Minibinder variants against Bradyrhizobium glyoxalase

Target, glyoxalase from Bradyrhizobium: MKLNQAQITKTLSQFRAQVLAEDHPAVAQFCELFGQHTFFLDPKGLHVLELLEVPGMEAEEGEVISLADWSDADFTKLTTHQPEPTGVVVRLKDVRH

Starting minibinder: HRYKIKNLTRQELYELYQEALELVLKEIGTTDEDNVLIWYVIFKGYLVFRFTIDGKVYYKAYDENGNLISEEEAERLYEEFEEYKRRNR

The predicted pose of the binder on its target:
């Protein structure tokens, strides 16, 4: 699921990574492989935020899911794997002004 | 509610994370959630949470039946997991 800008900002405040812009050349390929998402890169690899949905409520949290790891020390090649929780939980509820 | 950690749904994980965080915040005497970082792992049948709040680390963990264990055992489980990760990288 693609995130809005507020959700991206909150994710980056809690998960040290770079977000790929929607017009980044690789995003179309990642969407074909993994579905429509906002993609994040860190030193470990490629991630998405999967929202923790409760029926009848807007999601207030998400979990960072690893989809691929860098296979080289220069961060040029990704090796995909089954989606795997990283354990990082992102809080999306606005608790500040 | 009792939870089976081996069959934990994402909604049940959310409920346990909220319970664990609330306990930590109450124990340290704050309701300020703005600088909370949250991490978890399921390891050896335990659900282990690691919270970083204002640069300090707090642990909560649940056994296979969803019962809270001591913070000392939770920290030991985290340290054991980190050693396991180093050996099996």

All structures and binding outcomes here are computed predictions, and none has been measured.

Round 1. Do the binder mutations Y17S and Y40A compromise binding relative to the starting design? Prediction: Yes, severely. In the parent (the best design so far), Y17 on helix 1 hydrogen-bonds to target E61, while Y40 on strand 1 hydrogen-bonds to target E63 and rests against G87 and V89. With both rings gone, the binder cannot be placed reliably. Either loss could be responsible, and the parent stays.

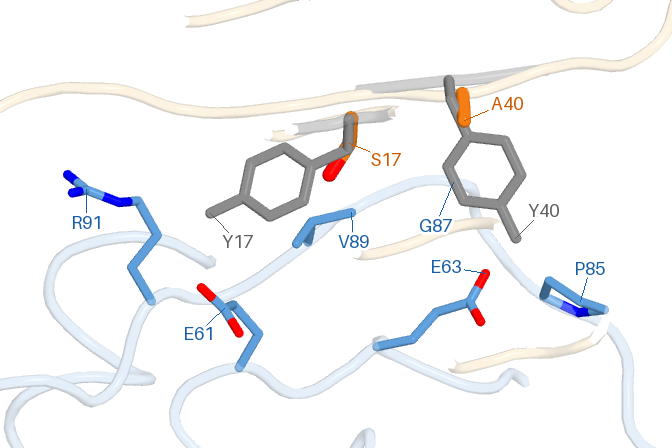
Y17S and Y40A overlaid on the parent's pose near target E61, E63 and V89, with old side chains gray, new ones orange and target residues blue. Each close-up shows one of several predicted models, with close polar atoms joined by dashes; a bond that most other predictions lack is treated as absent in the text.

Round 2. Would L21N with W39K likely compromise the binder's hold on the target? Prediction: Unlikely; the hold would probably tighten. On strand 1, W39 hydrogen-bonds to the backbone of target T86 and touches G87, whereas K39 lies along both G87 and V88. On helix 1, N21 gives up a marginal contact with target R91. Binder Y14 also gains contact with target V54 and a hydrogen bond to target E61, as binder Q18 loses its own bond to E61. Neither mutation can take sole credit, and both are carried forward.

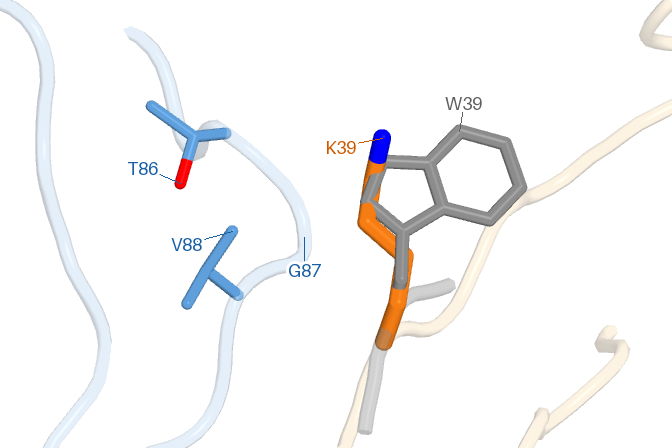
W39K beside target T86, G87 and V88.

Round 3. How do T31Y and D32M alter the way the binder recognises the target? Prediction: Recognition worsens sharply. In this binder loop, T31 only grazes target V95 and H97, and D32 has no lasting partner. Such sparse contacts do not explain why the variant finds no dependable binding position. Both mutations are dropped.

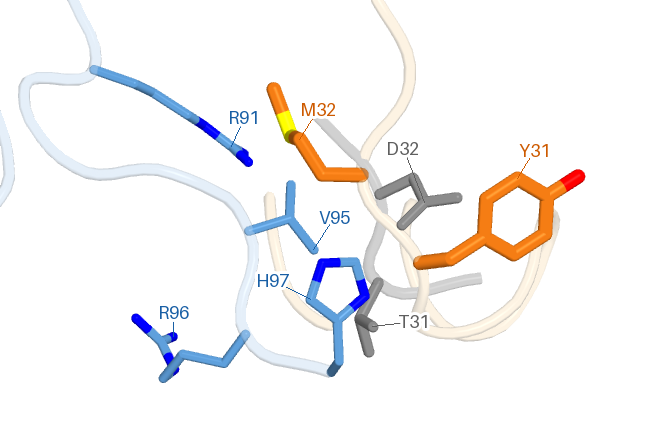
T31Y and D32M overlaid on the parent's pose near target R91, V95, R96 and H97.

Round 4. Do N21L and I38F compromise binding relative to the parent? Prediction: Yes, by a wide margin. Binder I38 pairs its backbone with target V89 and nestles against V89 and R91, while N21 makes no steady contact. The variant yields no convincing complex and is discarded. A phenyl ring may be too bulky for this strand pairing, though its effect is not separated from the return of leucine at 21.

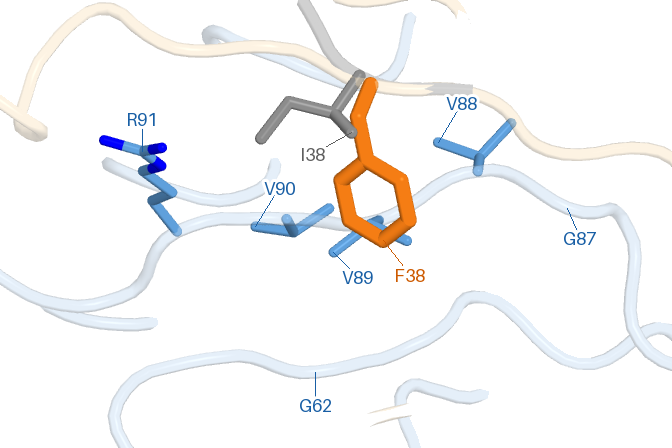
I38F overlaid on the parent's pose near target V88, V89 and R91.

Round 5. Would R10Y with N21Q likely loosen the binder's hold? Prediction: Yes, and greatly. R10, on helix 1, forms salt bridges with target E50 and E63 and a hydrogen bond to the L51 backbone. Tyrosine cannot supply that positive charge. Since binder N21 has no regular partner, losing the arginine is the likelier reason that the modelled placement becomes uncertain. The parent stays.

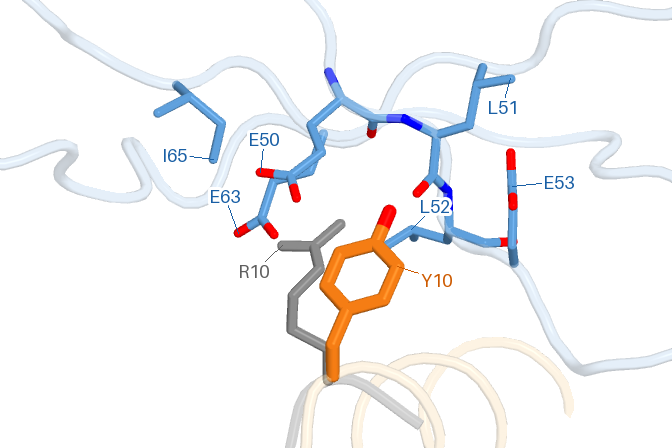
R10Y overlaid on the parent's pose near target E50, L51 and E63.

Round 6. How does K39E alter recognition of the target? Prediction: Recognition worsens. Where K39 lies against target G87 and V88, E39 only brushes G87, and binder L37 loses its contact with target Q14. Lysine's longer hydrocarbon stem probably covers this stretch of the target better than glutamate can, and K39 is retained.

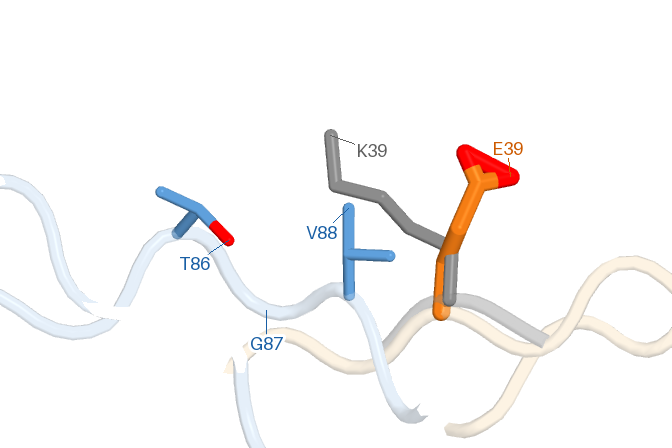
K39E beside target T86, G87 and V88.

Round 7. Does R10H compromise binding relative to the parent? Prediction: Yes, severely. This mutation alone leaves the binder without a trustworthy pose. Histidine is shorter than arginine and mostly uncharged, so it probably cannot replace the salt bridges to target E50 and E63. The same need for charge would fit the tyrosine in round 5. R10 stays.

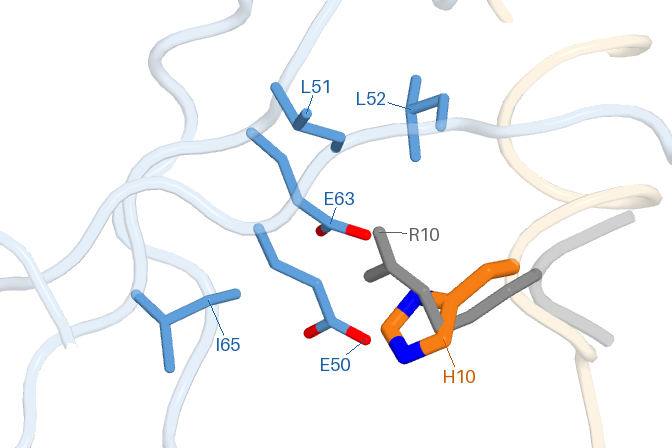
R10H near target E50, L51, L52 and E63.

Round 8. Would E33K likely compromise the binder's hold? Prediction: Yes, to a large degree. Binder loop residue E33 forms a salt bridge with target R91 and touches V95. Lysine would turn that attraction into repulsion, a plausible reason why no clear binding arrangement emerges. The mutation is dropped.

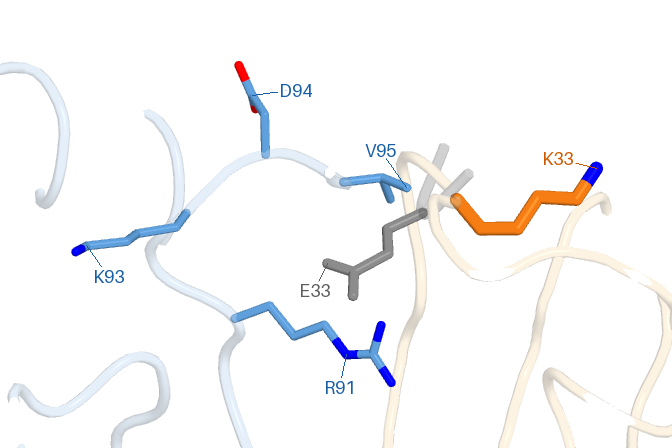
E33K overlaid on the parent's pose near target R91, K93 and V95.

Round 9. How do Y14N and Y40M change recognition? Prediction: It becomes much poorer. On helix 1, Y14 covers target L52, V54 and E61 and hydrogen-bonds to E61, much as binder Y40 both touches and bonds to target E63. Asparagine lacks the ring's breadth, and methionine has no hydroxyl to donate a hydrogen bond. Either shortcoming might explain why the variant cannot be positioned with confidence, and both tyrosines are kept.

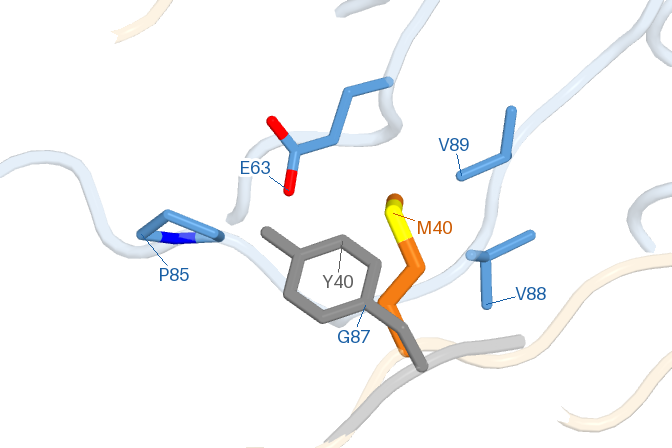
Y40M overlaid on the parent's pose near target E63, G87 and V89.

Round 10. Do E15L and N21R compromise binding relative to the parent? Prediction: No, they improve it. Neither of these helix 1 positions has a steady target contact in the parent. Now L15 meets target V54, a natural nonpolar pairing, while R21 sits near the like charge of target R91. Binder Y14 adds contact with target E53, though binder R10 and E33 stop packing against target E50 and V95, respectively. The leucine offers the simpler explanation, but it is not tested alone. Both mutations enter the new parent.

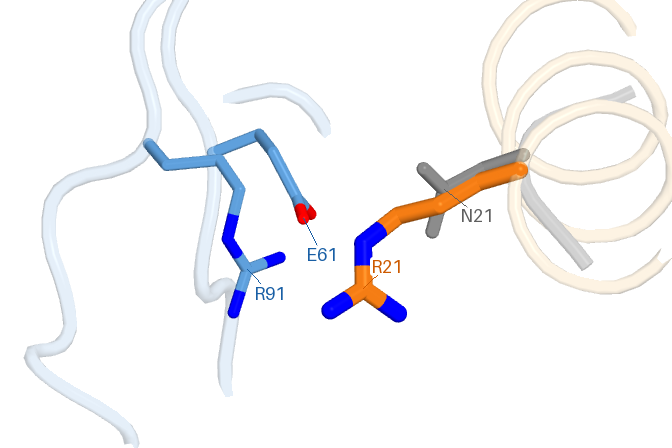
N21R near target E61 and R91.

Round 11. Would E33K likely weaken the hold of this new parent? Prediction: Yes, greatly. Binder E33 no longer rests on target V95 but keeps its salt bridge to R91, and lysine again leaves the pose unresolved. The repeat supports the inference that charge matters here. E33 stays.

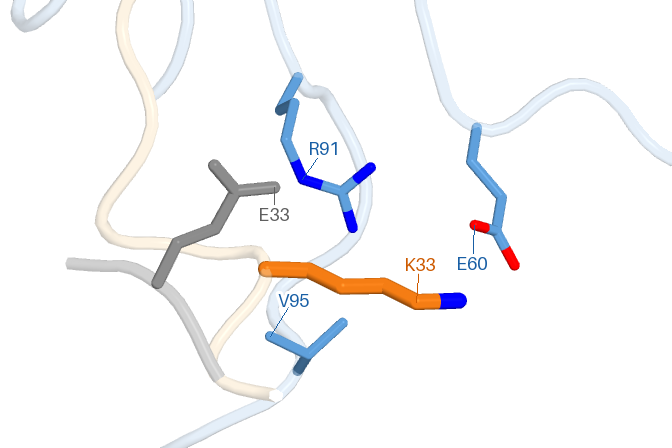
E33K overlaid on the parent's pose near target E60, R91 and V95.

Round 12. How do E33Q and Y40Q affect the way the binder recognises the target? Prediction: Recognition deteriorates sharply. Glutamine at 33 removes the charge that pairs with target R91. At 40 it could still hydrogen-bond, but it has no ring to lay against target E63, G87 and V89. No reliable complex is modelled, and the two effects cannot be separated. Neither mutation is kept.

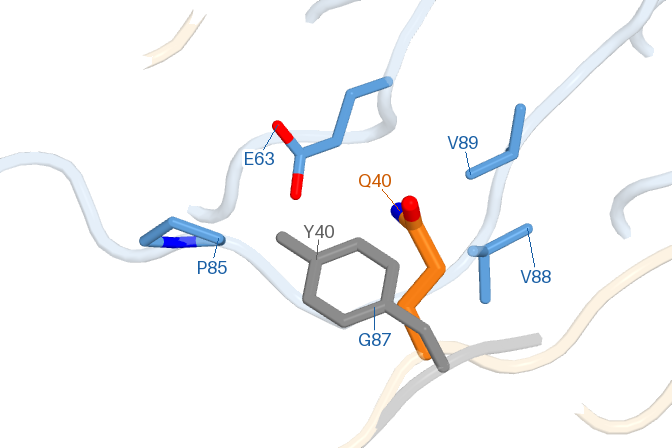
Y40Q overlaid on the parent's pose near target E63, G87 and V89.

Round 13. Does L13F compromise binding relative to the parent? Prediction: Yes, severely. L13, on helix 1, only skims target L52 and E63, yet with phenylalanine the binder has no well-defined placement. Those light contacts do not account for so large an effect, although the ring might crowd its neighbours. Leucine stays.

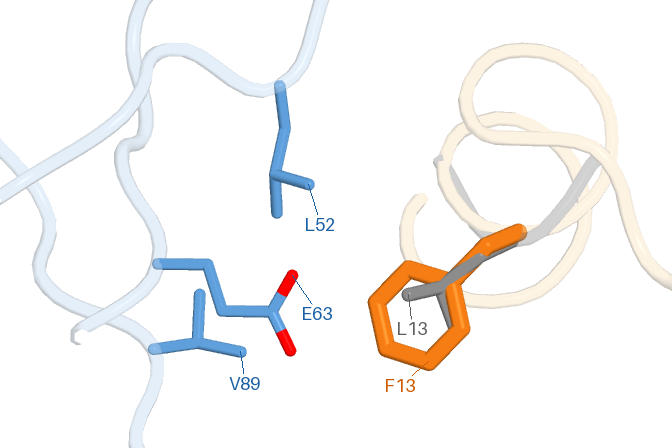
L13F overlaid on the parent's pose near target L52, E63 and V89.

Round 14. Would Q18L likely compromise the binder's hold? Prediction: Unlikely; a firmer hold is expected. On helix 1, Q18 hardly reaches target M57, whereas L18 settles against it. Leucine probably suits methionine's nonpolar side chain better than an amide does, and the hydrogen bond from Q18 to target E61 has been absent since round 2. Q18L is carried forward.

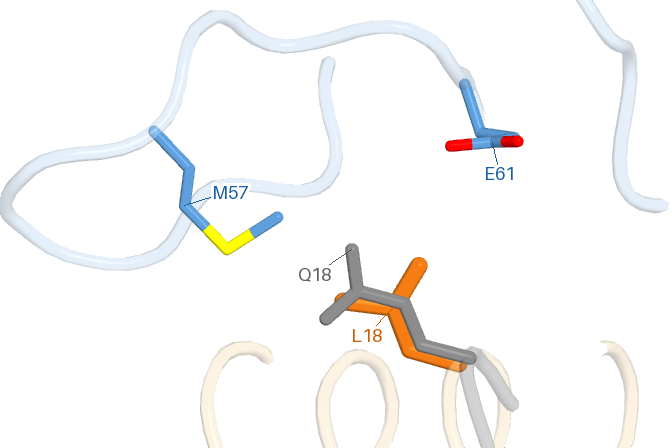
Q18L beside target M57 and E61.

Round 15. How do I38M and K39Q alter recognition? Prediction: It worsens greatly. M38 keeps the backbone pairing and packing with target V89 but loses R91, and Q39 keeps target V88 but loses G87. Binder Y17 also parts from target V89. A new salt bridge from binder R21 to target E61 and a backbone hydrogen bond from binder E33 to target R91 do not compensate, which suggests that close packing along the strand matters. The parent stays.

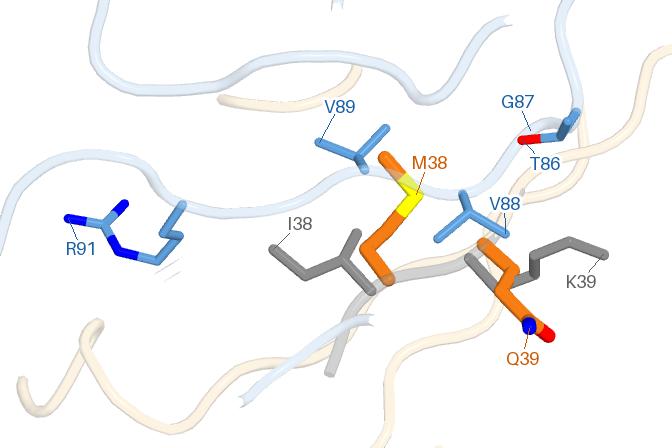
I38M and K39Q beside target G87, V88, V89 and R91.

Round 16. Do L18I and E33R compromise binding relative to the parent? Prediction: Yes, by a large margin. Isoleucine branches closer to the backbone than leucine, and I18 loses the contact with target M57. Binder E33 only grazes target R91 in this parent; R33 makes a backbone hydrogen bond to it but brings a like charge. Either mutation may contribute, and both are dropped.

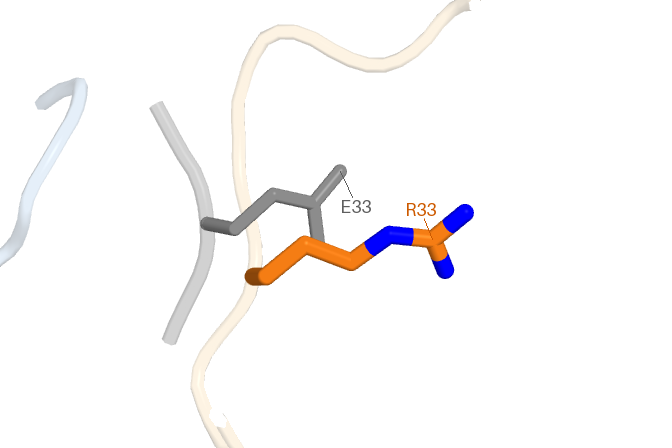
E33R, with no target residue close enough to be drawn.

Round 17. Would Q11R with R21L likely loosen the binder's hold? Prediction: Yes, it would probably weaken. On helix 1, Q11 rests against target P55, while R11 only brushes V54 and P55, and binder Y14 loses contact with target E53. L21 removes the like charge near target R91 but scarcely touches it. Lost packing along the target loop may outweigh any relief from repulsion. Neither mutation is kept.

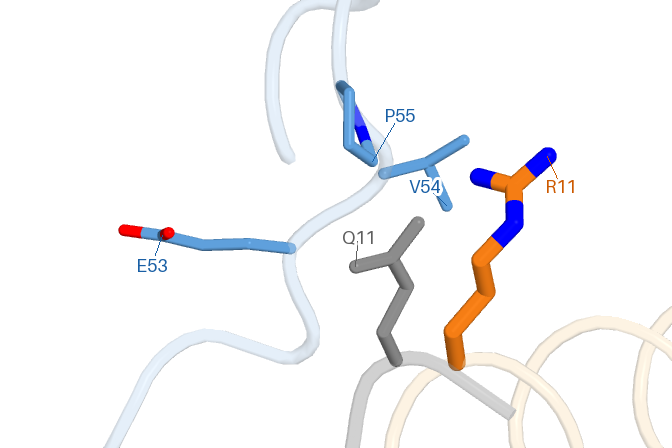
Q11R beside target E53, V54 and P55.

The best design overall comes from round 14. It differs from the start by E15L, Q18L, L21R and W39K, and it is predicted to bind far better, with a confidently modelled interface.

Final minibinder: HRYKIKNLTRQELYLLYLEARELVLKEIGTTDEDNVLIKYVIFKGYLVFRFTIDGKVYYKAYDENGNLISEEEAERLYEEFEEYKRRNR

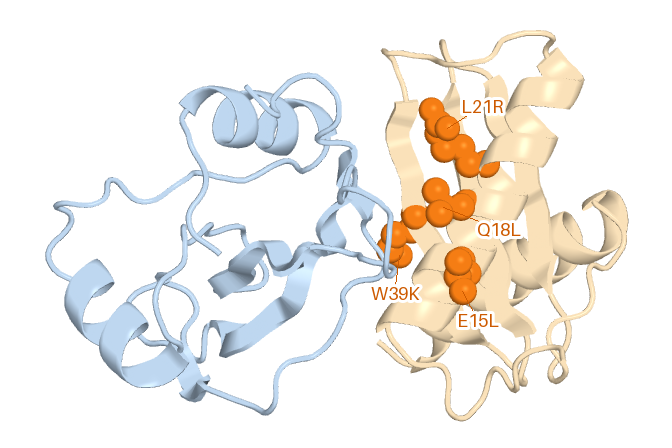
The whole final complex, with the target pale blue, the binder pale orange and the side chains that differ from the start as orange spheres.

The predictions favor a binder that meets the target's acidic residues with arginine and tyrosines: R10 and Y40 at target E63, and Y14 and Y17 at target E61, although the tyrosines are only changed alongside other mutations. On helix 1 they favor leucine at 18 against target M57 and, less certainly, leucine at 15 against target V54. On strand 1, I38 and Y40 pair their backbones with target V89 and G87, and the long side chain of binder K39 covers target G87 and V88. Glutamate is preferred at binder position 33, near target R91, while the value of arginine at 21 remains unresolved.

The predictions argue against losing R10, placing a positive charge at 33 or a negative one at 39, and putting phenylalanine at 13. On the weaker evidence of paired mutations, they also discourage replacing binder I38, the interface tyrosines, or the loop pair T31 and D32.